# Mutations in a minibinder against an NYN domain-containing protein

The surface covered by this binder lay on a bacterial NYN domain-containing protein. It was mostly helical, with exposed hydrophobic side chains among charged and polar ones, and it extended into neighbouring loops. The 85-residue minibinder faced it with a set of β-strands and their connecting loops.

Target sequence: MSQYSAQLAGFFMYQKENNYAFIDSQNVNLAIRDQGWVLDWVKFRVYLKEKYKVTKAYLFVGYVEGNVNLYRALQEYGYILIFKPTMDLPDGRVKGNVDAELVLQAMIEYPNYQKAVIITWDGDFYCLVDYLKSQNKLLKLIIPNRYKYSSLLRKFALDIAFLNNLKDKLEYQKRGITAGRNPLDSLSS

Starting binder sequence: MLKLTLKNLKEIAKELKKGEVKPYKMKYKGLEFTVYAFKTKKGDVAFALASGDIAIKAYLYKDGSKRIIPAPKNEKSHKVVKSLN

A model of the two together, with the target as the first chain:
């Protein structure tokens, strides 16, 4: 093998995969609890990096006062938290909740990722998934529960991965009296 | 190519189907914006507006109110936000 061939291989490796994940945390937590287990968000972040070469993982959450330690922990695990907007009225009241942040973030970041991993079971994201697929920018649609997801998403059967078969790999395990309680359960509210 | 104006964003919002994501090309002072529009099942419409390092989120609520913010915050994005408000 000539040195030029080795140099070209090195150049090719600089173009490694750069995929982003966009995760609806409420739907994921609810779907996994319905299956009788609890997702370990540390293991899931590692799984996304190793399996799908995810370099940025956006996690969409509703803000709950008093959960600062939880949000800090998720950021330390390697998630970029995006809080769903509470309408910023001068008196602090909430004016509607636009459940569009995942879609907007995925489209703002569109030039920055090679492909996207979308984690949801909600049919509200059908058109985002369809658009990304039509543009060859959909890597995977991860559905947390194969038995509970919008029939609209069945169109993407060849692009779907289910978390059901990954319980042993991704399950949160806490020893002691509180076994089975996930400190991150507040994400599902 | 449509001009990037609040009036034209409102027209797009009226025509969009619930759950639909549609791309548009819109012009602002010689700049071409890629505009992605999404209508929620509640009927609110959100826009991602991008041109180079300019990025804006625009929300048109069902009740007729709006929220337009730079994303990211920078001088160029703020100028476009001001022109749309």
């Amino acid at each position: 093998m000539s040195q030029y061939s080795a140099q070209l291989a090195g150049f090719f490796m600089y173009q490694k995969e750069n995929n982003y994940a966009f995760i609806d945390s409420q739907n994921v937590n609810l779907a996994i609890r319905d299956q009788g287990w609890v997702l370990d968000w540390v293991k899931f972040r590692v799984y996304l990096k190793e399996k799908y070469k995810v370099t940025k993982a956006y996690l969409f959450v509703g803000y709950v006062e008093g959960n600062v330690n939880l949000y800090r922990a998720l950021q330390e695990y390697g998630y970029i938290l995006i809080f769903k907007p509470t309408m910023d009225l001068p008196d602090g009241r909430v004016k509607g909740n636009v459940d569009a942040e995942l879609v907007l973030q995925a489209m703002i970041e569109y030039p920055n990722y090679q492909k996207a991993v979308i984690i949801t079971w909600d049919g509200d994201f059908y058109c985002l998934v369809d658009y990304l697929k039509s543009q060859n920018k959909l890597l995977k649609l991860i559905i947390p529960n194969r038995y509970k997801y919008s029939s609209l998403l069945r169109k993407f059967a060849l692009d779907i991965a289910f978390l059901n078969n990954l319980k042993d790999k991704l399950e949160y395990q806490k020893r002691g009296i509180t076994a089975g309680r996930n400190p991150l359960d507040s994400l599902s509210s | 190519m449509l001009k990037l104006t609040l009036k034209n964003l409102k027209e797009i919002a009226k025509e969009l189907k619930k759950g639909e994501v549609k791309p548009y090309k819109m012009k602002y002072k010689g700049l071409e914006f890629t505009v992605y529009a999404f209508k929620t099942k509640k009927g609110d419409v959100a826009f991602a507006l991008a041109s180079g390092d300019i990025a804006i989120k625009a929300y048109l609520y069902k009740d007729g109110s709006k929220r337009i913010i730079p994303a990211p915050k920078n001088e160029k994005s703020h100028k476009v936000v001001k022109s749309l408000n």

All structures and effects on binding described here were computed, not measured. Each candidate added one mutation to the working design, meaning the best design up to that point.

## Candidate 1: P72R

P72 sat in a binder loop and made no lasting contact with the target. The model estimated that P72R boosted binding, and the mutation was carried forward.

The arginine only grazed target I108, E109 and N112. A positive charge near E109 may have helped, as may freeing the loop from proline's constraint, but such light contacts did not settle the reason.

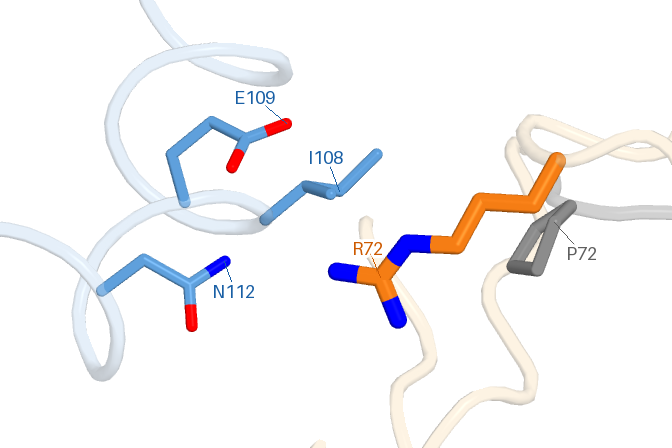
P72R beside target I108, E109 and N112, with the old side chain in gray, the new one in orange and target residues in blue. Throughout, dashed lines are the polar contacts of just the one model drawn; only those that persist from model to model count as bonds in the text.

## Candidate 2: K57W

K57, on binder strand 4, formed a salt bridge with target E101, hydrogen-bonded to Q105 and lay against L104 and I108. With K57W, predicted affinity decreased relative to the working design, so lysine stayed.

Tryptophan touched all four residues but made neither polar bond. Binder F38 gained contact with target C127, and binder R67 with target P85, yet the extra packing apparently could not replace the lost polar interactions.

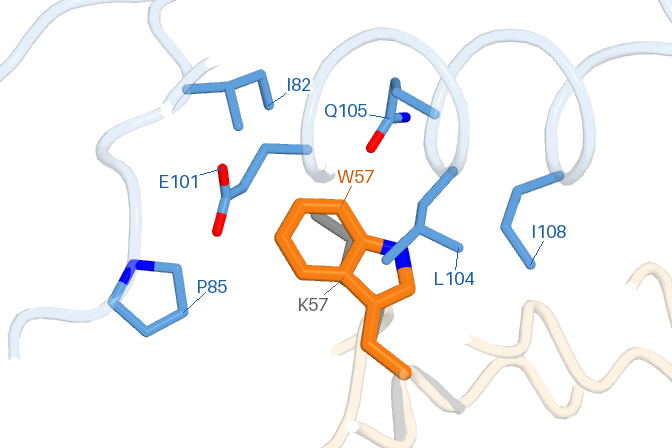
K57W with target I82, P85, E101, L104, Q105 and I108.

## Candidate 3: D63E

D63, in a binder loop, formed a salt bridge with target K95. The D63E variant showed greatly reduced predicted binding and was set aside.

It could not be placed reliably on the target. Glutamate keeps the charge and adds one methylene group, which suggested that reach or loop geometry mattered here as well as charge.

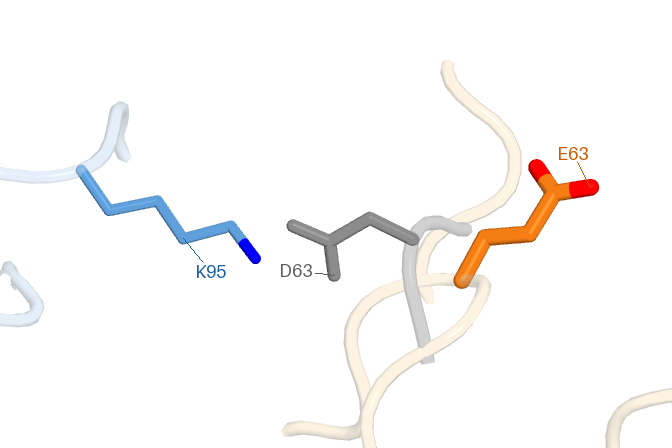
D63E near target K95, with the variant superimposed on the working design's pose.

## Candidate 4: G19M

The binder's loop residue G19 only brushed target C127. In silico, the G19M variant's affinity declined steeply, and glycine was retained.

No dependable binding arrangement emerged, leaving no contacts to explain the loss. Methionine may have been too bulky, or the loop may have needed a backbone conformation that glycine adopts more easily.

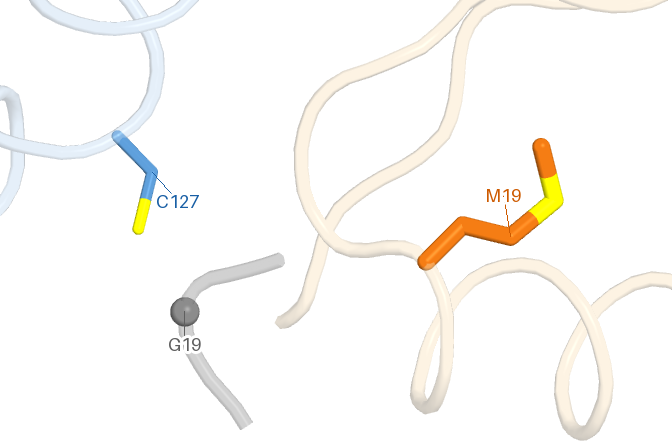
G19M near target C127, with the variant overlaid on the working design's pose.

## Candidate 5: Y36F

Y36, on binder strand 2, rested against target M107 and Y131. The Y36F variant's predicted binding paralleled that of the working design, which kept tyrosine.

Phenylalanine preserved both contacts and also reached target Y110. The ring seemed to do the useful work, with little contribution from the hydroxyl.

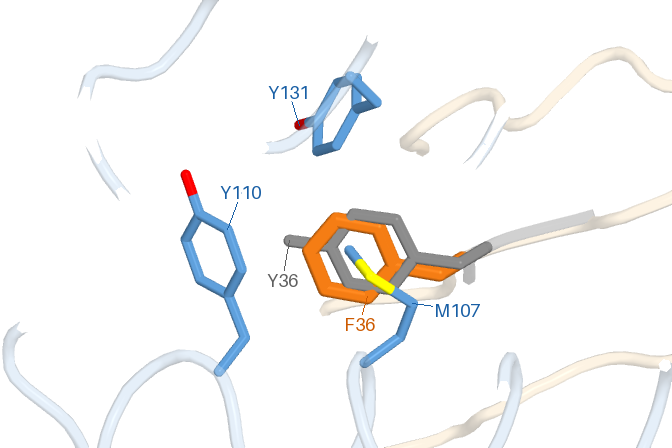
Y36F with target M107, Y110 and Y131.

## Candidate 6: F38W

F38, further along binder strand 2, packed against target A100 and V103. For F38W, the computed verdict was an impaired binder, and the mutation was dropped.

The binder adopted a different pose in which tryptophan had no stable target contact. The larger double ring probably did not fit where phenylalanine had met these small helical side chains.

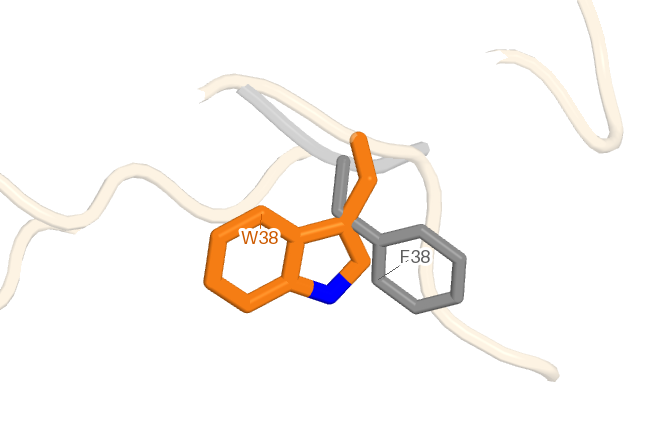
F38W, with the earlier binder superimposed on the candidate's pose.

## Candidate 7: A50I

A50, on binder strand 3, had no consistent contact with the target. The model estimated that A50I strengthened binding, and it joined P72R in the working design.

Isoleucine reached target I108. Its branched hydrocarbon side chain likely filled a gap that alanine's methyl group left open, burying more of the hydrophobic helix face.

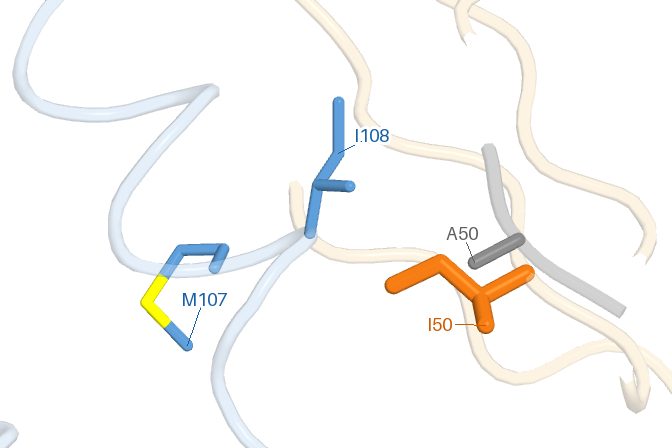
A50I with target M107 and I108.

## Candidate 8: F38Y

In the updated working design, binder F38 still lay against target A100 and V103. With F38Y, predicted affinity decreased, so phenylalanine remained.

The pose changed, and tyrosine made no persistent contact with the target. Its added hydroxyl may have crowded the site or been costly to bury without a hydrogen-bonding partner.

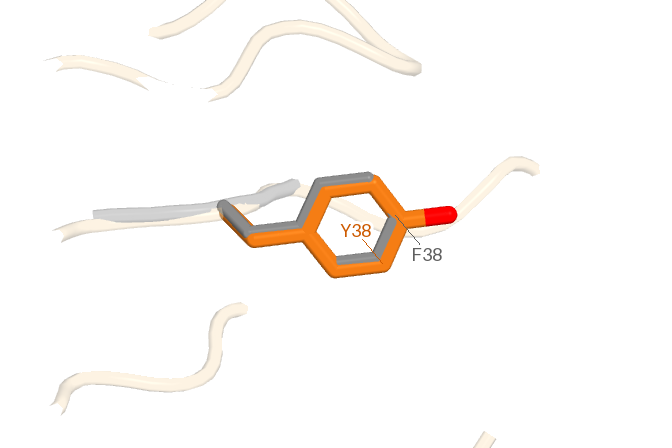
F38Y, with the earlier binder overlaid on the candidate's pose.

## Candidate 9: F38W alongside I50

Binder F38, the partner of target A100 and V103, was again replaced by tryptophan, now with I50 present. This variant showed sharply reduced binding in the prediction and was rejected.

The binder again sat differently, with W38 out of steady contact. Both larger aromatic residues had now disturbed the pose, pointing to a close fit around phenylalanine.

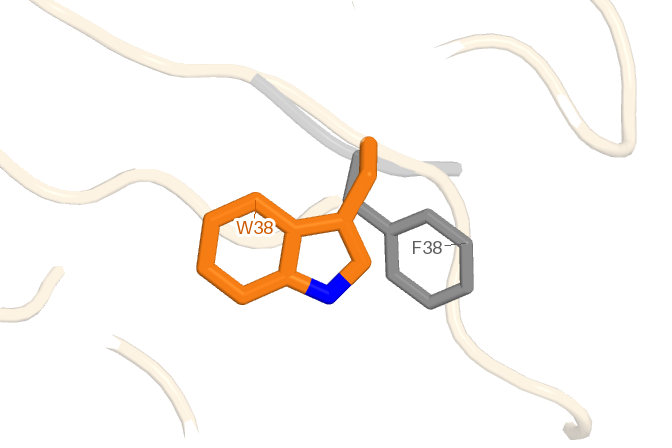
F38W, with the preceding binder aligned to this candidate's pose.

## Candidate 10: K57N

Binder K57 paired with target E101 and lay along L104 and I108. In silico, the K57N variant's affinity declined relative to the working design, which was left unchanged.

Asparagine kept only the L104 contact, although binder R67 gained one with target P85. Both a large and a small neutral replacement had lost the salt bridge and fared worse, suggesting that lysine's charge was important.

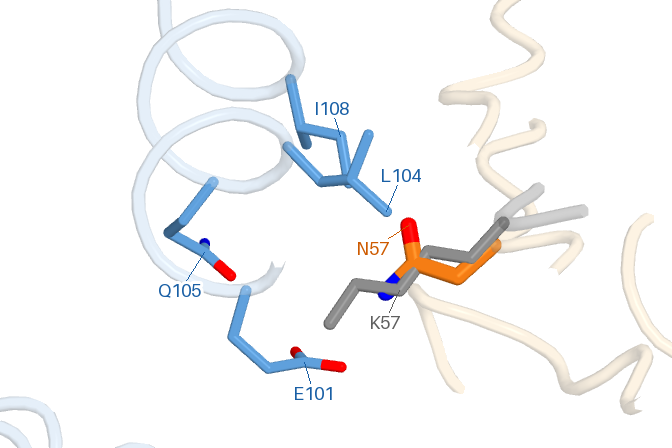
K57N with target E101, L104, Q105 and I108.

## Candidate 11: I50W

Binder I50 rested on target I108. The I50W variant's modelled binding underperformed the working design, so isoleucine was kept.

Tryptophan left I108, hydrogen-bonded to the backbone of target M107 and met Y110 and P111. Binder A48, A55 and Y59 gained packing against target M107, I108 and P85 respectively, while Y59 lost its packing against target E101. The added contacts presumably did not compensate for the fit that isoleucine had allowed.

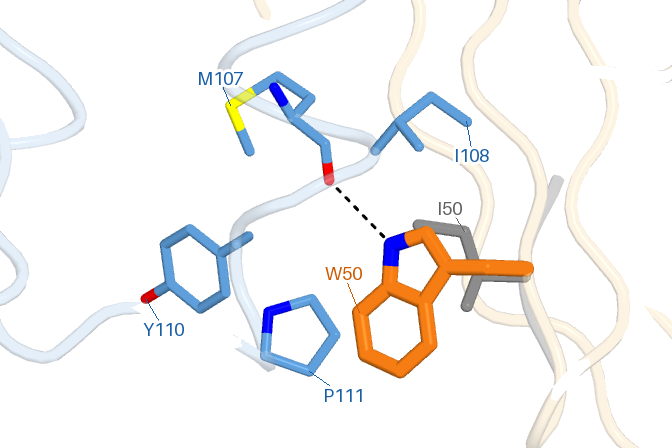
I50W with target M107, I108, Y110 and P111.

## Candidate 12: R67F

R67, on binder strand 5, made only glancing contact with target P85. The computed verdict on R67F was an equivalent binder, and arginine stayed.

Phenylalanine settled against target P85 and M87. A nonpolar ring suits such neighbours, but packing at this edge of the site seemed to add little.

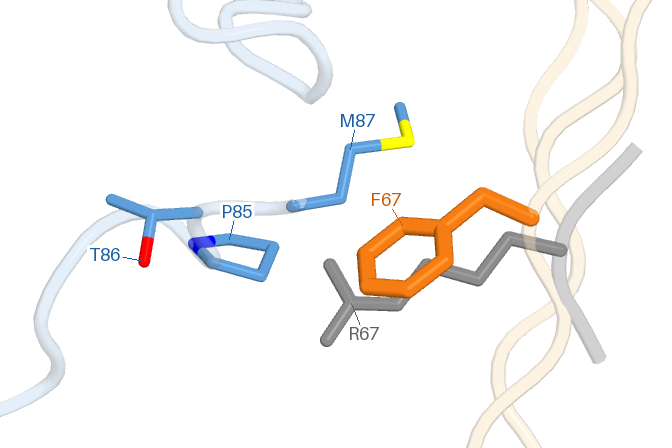
R67F with target P85, T86 and M87.

## Candidate 13: E20Y

E20, in a binder loop, lightly touched target C127. The model estimated that E20Y left binding essentially unchanged, and it was not adopted.

Tyrosine likewise only skimmed C127. Neither side chain engaged the target much, which probably explained the tolerance for so different a residue.

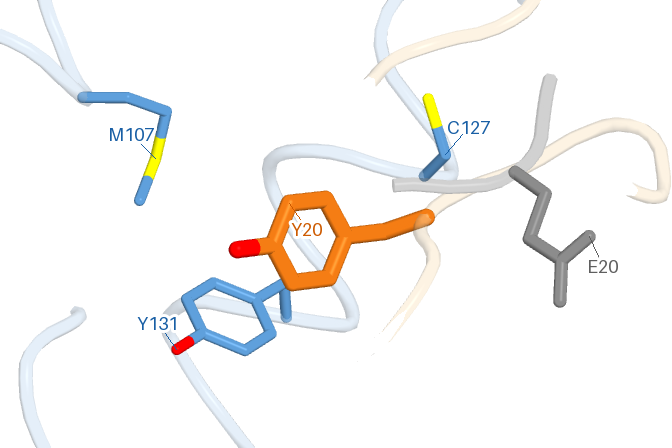
E20Y with target M107, C127 and Y131.

## Candidate 14: A46G

A46, on binder strand 3, set its methyl group against target L104. With A46G, predicted affinity fell far below that of the working design, so alanine was retained.

Glycine made no steady target contact, and the pose changed. Removing the methyl may have opened a cavity at the centre of the interface, and glycine's flexibility may also have destabilized the strand.

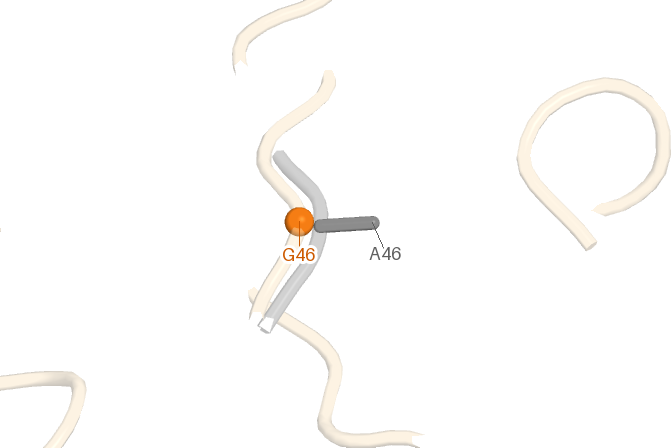
A46G, with the earlier binder superimposed on the candidate's pose.

## Candidate 15: Y36L

The ring of binder Y36 lay against target M107 and Y131. The Y36L variant showed reduced predicted binding and was discarded.

Leucine touched target M107, Y110 and Y131, as phenylalanine had. Binder A48, I50 and A71 also gained contacts with target M107, P111 and I108 respectively. The contacts alone did not explain the loss, but the comparison with Y36F suggested that a flat aromatic ring fitted better than a branched chain.

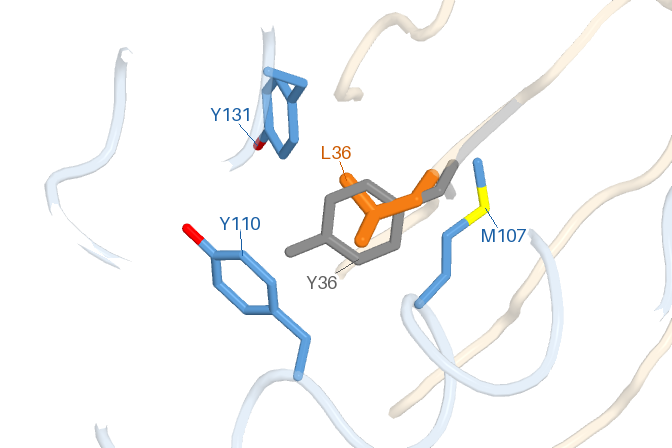
Y36L with target M107, Y110 and Y131.

## Candidate 16: D63K

D63K reversed the charge of the binder residue that paired with target K95. In silico, the variant's affinity dropped far below that of the working design, and aspartate stayed.

No reliable pose was found. Repulsion between the two lysines was plausible, but D63E had also fared badly without altering the charge. The position therefore seemed to need aspartate's particular geometry.

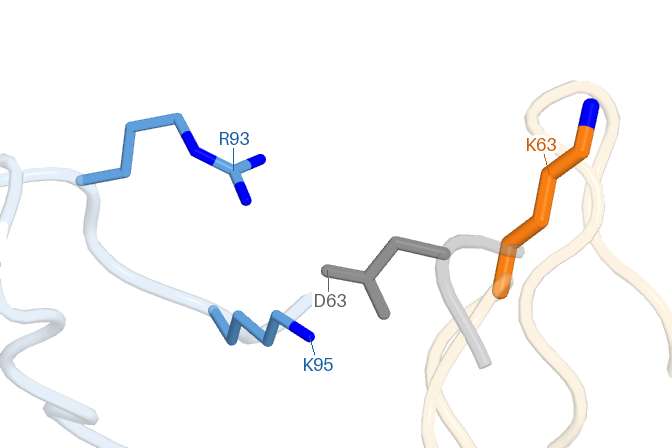
D63K near target R93 and K95, with the variant overlaid on the working design's pose.

## Candidate 17: K41N

K41, in a binder loop, lay against target D124 and formed a salt bridge with it. The K41N variant's predicted binding outperformed the working design, and the mutation was kept.

Asparagine stayed against target D124 and hydrogen-bonded to both it and N97. Binder V21, Y36 and F38 gained contacts with target M107, Y110 and L104 respectively, while binder K57 lost contact with target I108. The short amide may have let the binder seat more closely, outweighing the loss of a salt bridge made by a flexible lysine.

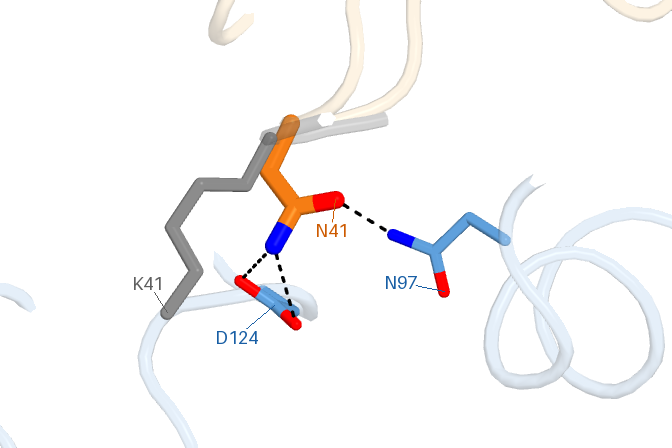
K41N with target N97 and D124.

## The design with K41N, A50I and P72R

The best design overall was candidate 17, which combined K41N, A50I and P72R. Its predicted binding was far better than that of the starting design, and its interface was modelled with confidence.

Final binder sequence: MLKLTLKNLKEIAKELKKGEVKPYKMKYKGLEFTVYAFKTNKGDVAFALISGDIAIKAYLYKDGSKRIIPARKNEKSHKVVKSLN

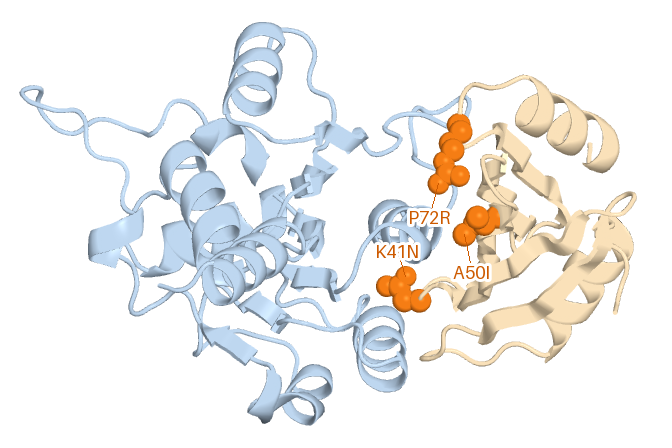
The whole final complex, with the target in pale blue, the binder in pale orange and the side chains changed by K41N, A50I and P72R as orange spheres.

## What this target wants from a binder

The predictions favored closely fitted hydrophobic side chains over the target helix bearing A100, V103, L104, M107 and I108. On the binder, this meant phenylalanine at 38, alanine at 46, isoleucine at 50 and an aromatic ring at 36, which also reached target Y131.

Around that centre, they favored specific polar partners: binder K57 for target E101, binder D63 for target K95, and binder N41 for target N97 and D124. Arginine was preferred to proline at binder position 72, while positions 20 and 67 accepted aromatic residues without benefit. Binder Y59 and S65 hydrogen-bonded to target E101 and K95 respectively, but their importance went untested.

The binder changes to avoid, according to the predictions, were larger rings at 38, tryptophan at 50, leucine at 36, glycine at 46, methionine at 19, loss of the charge at 57 and even a conservative replacement of D63. Matching size, shape and polar partners appeared to matter more than simply adding contacts.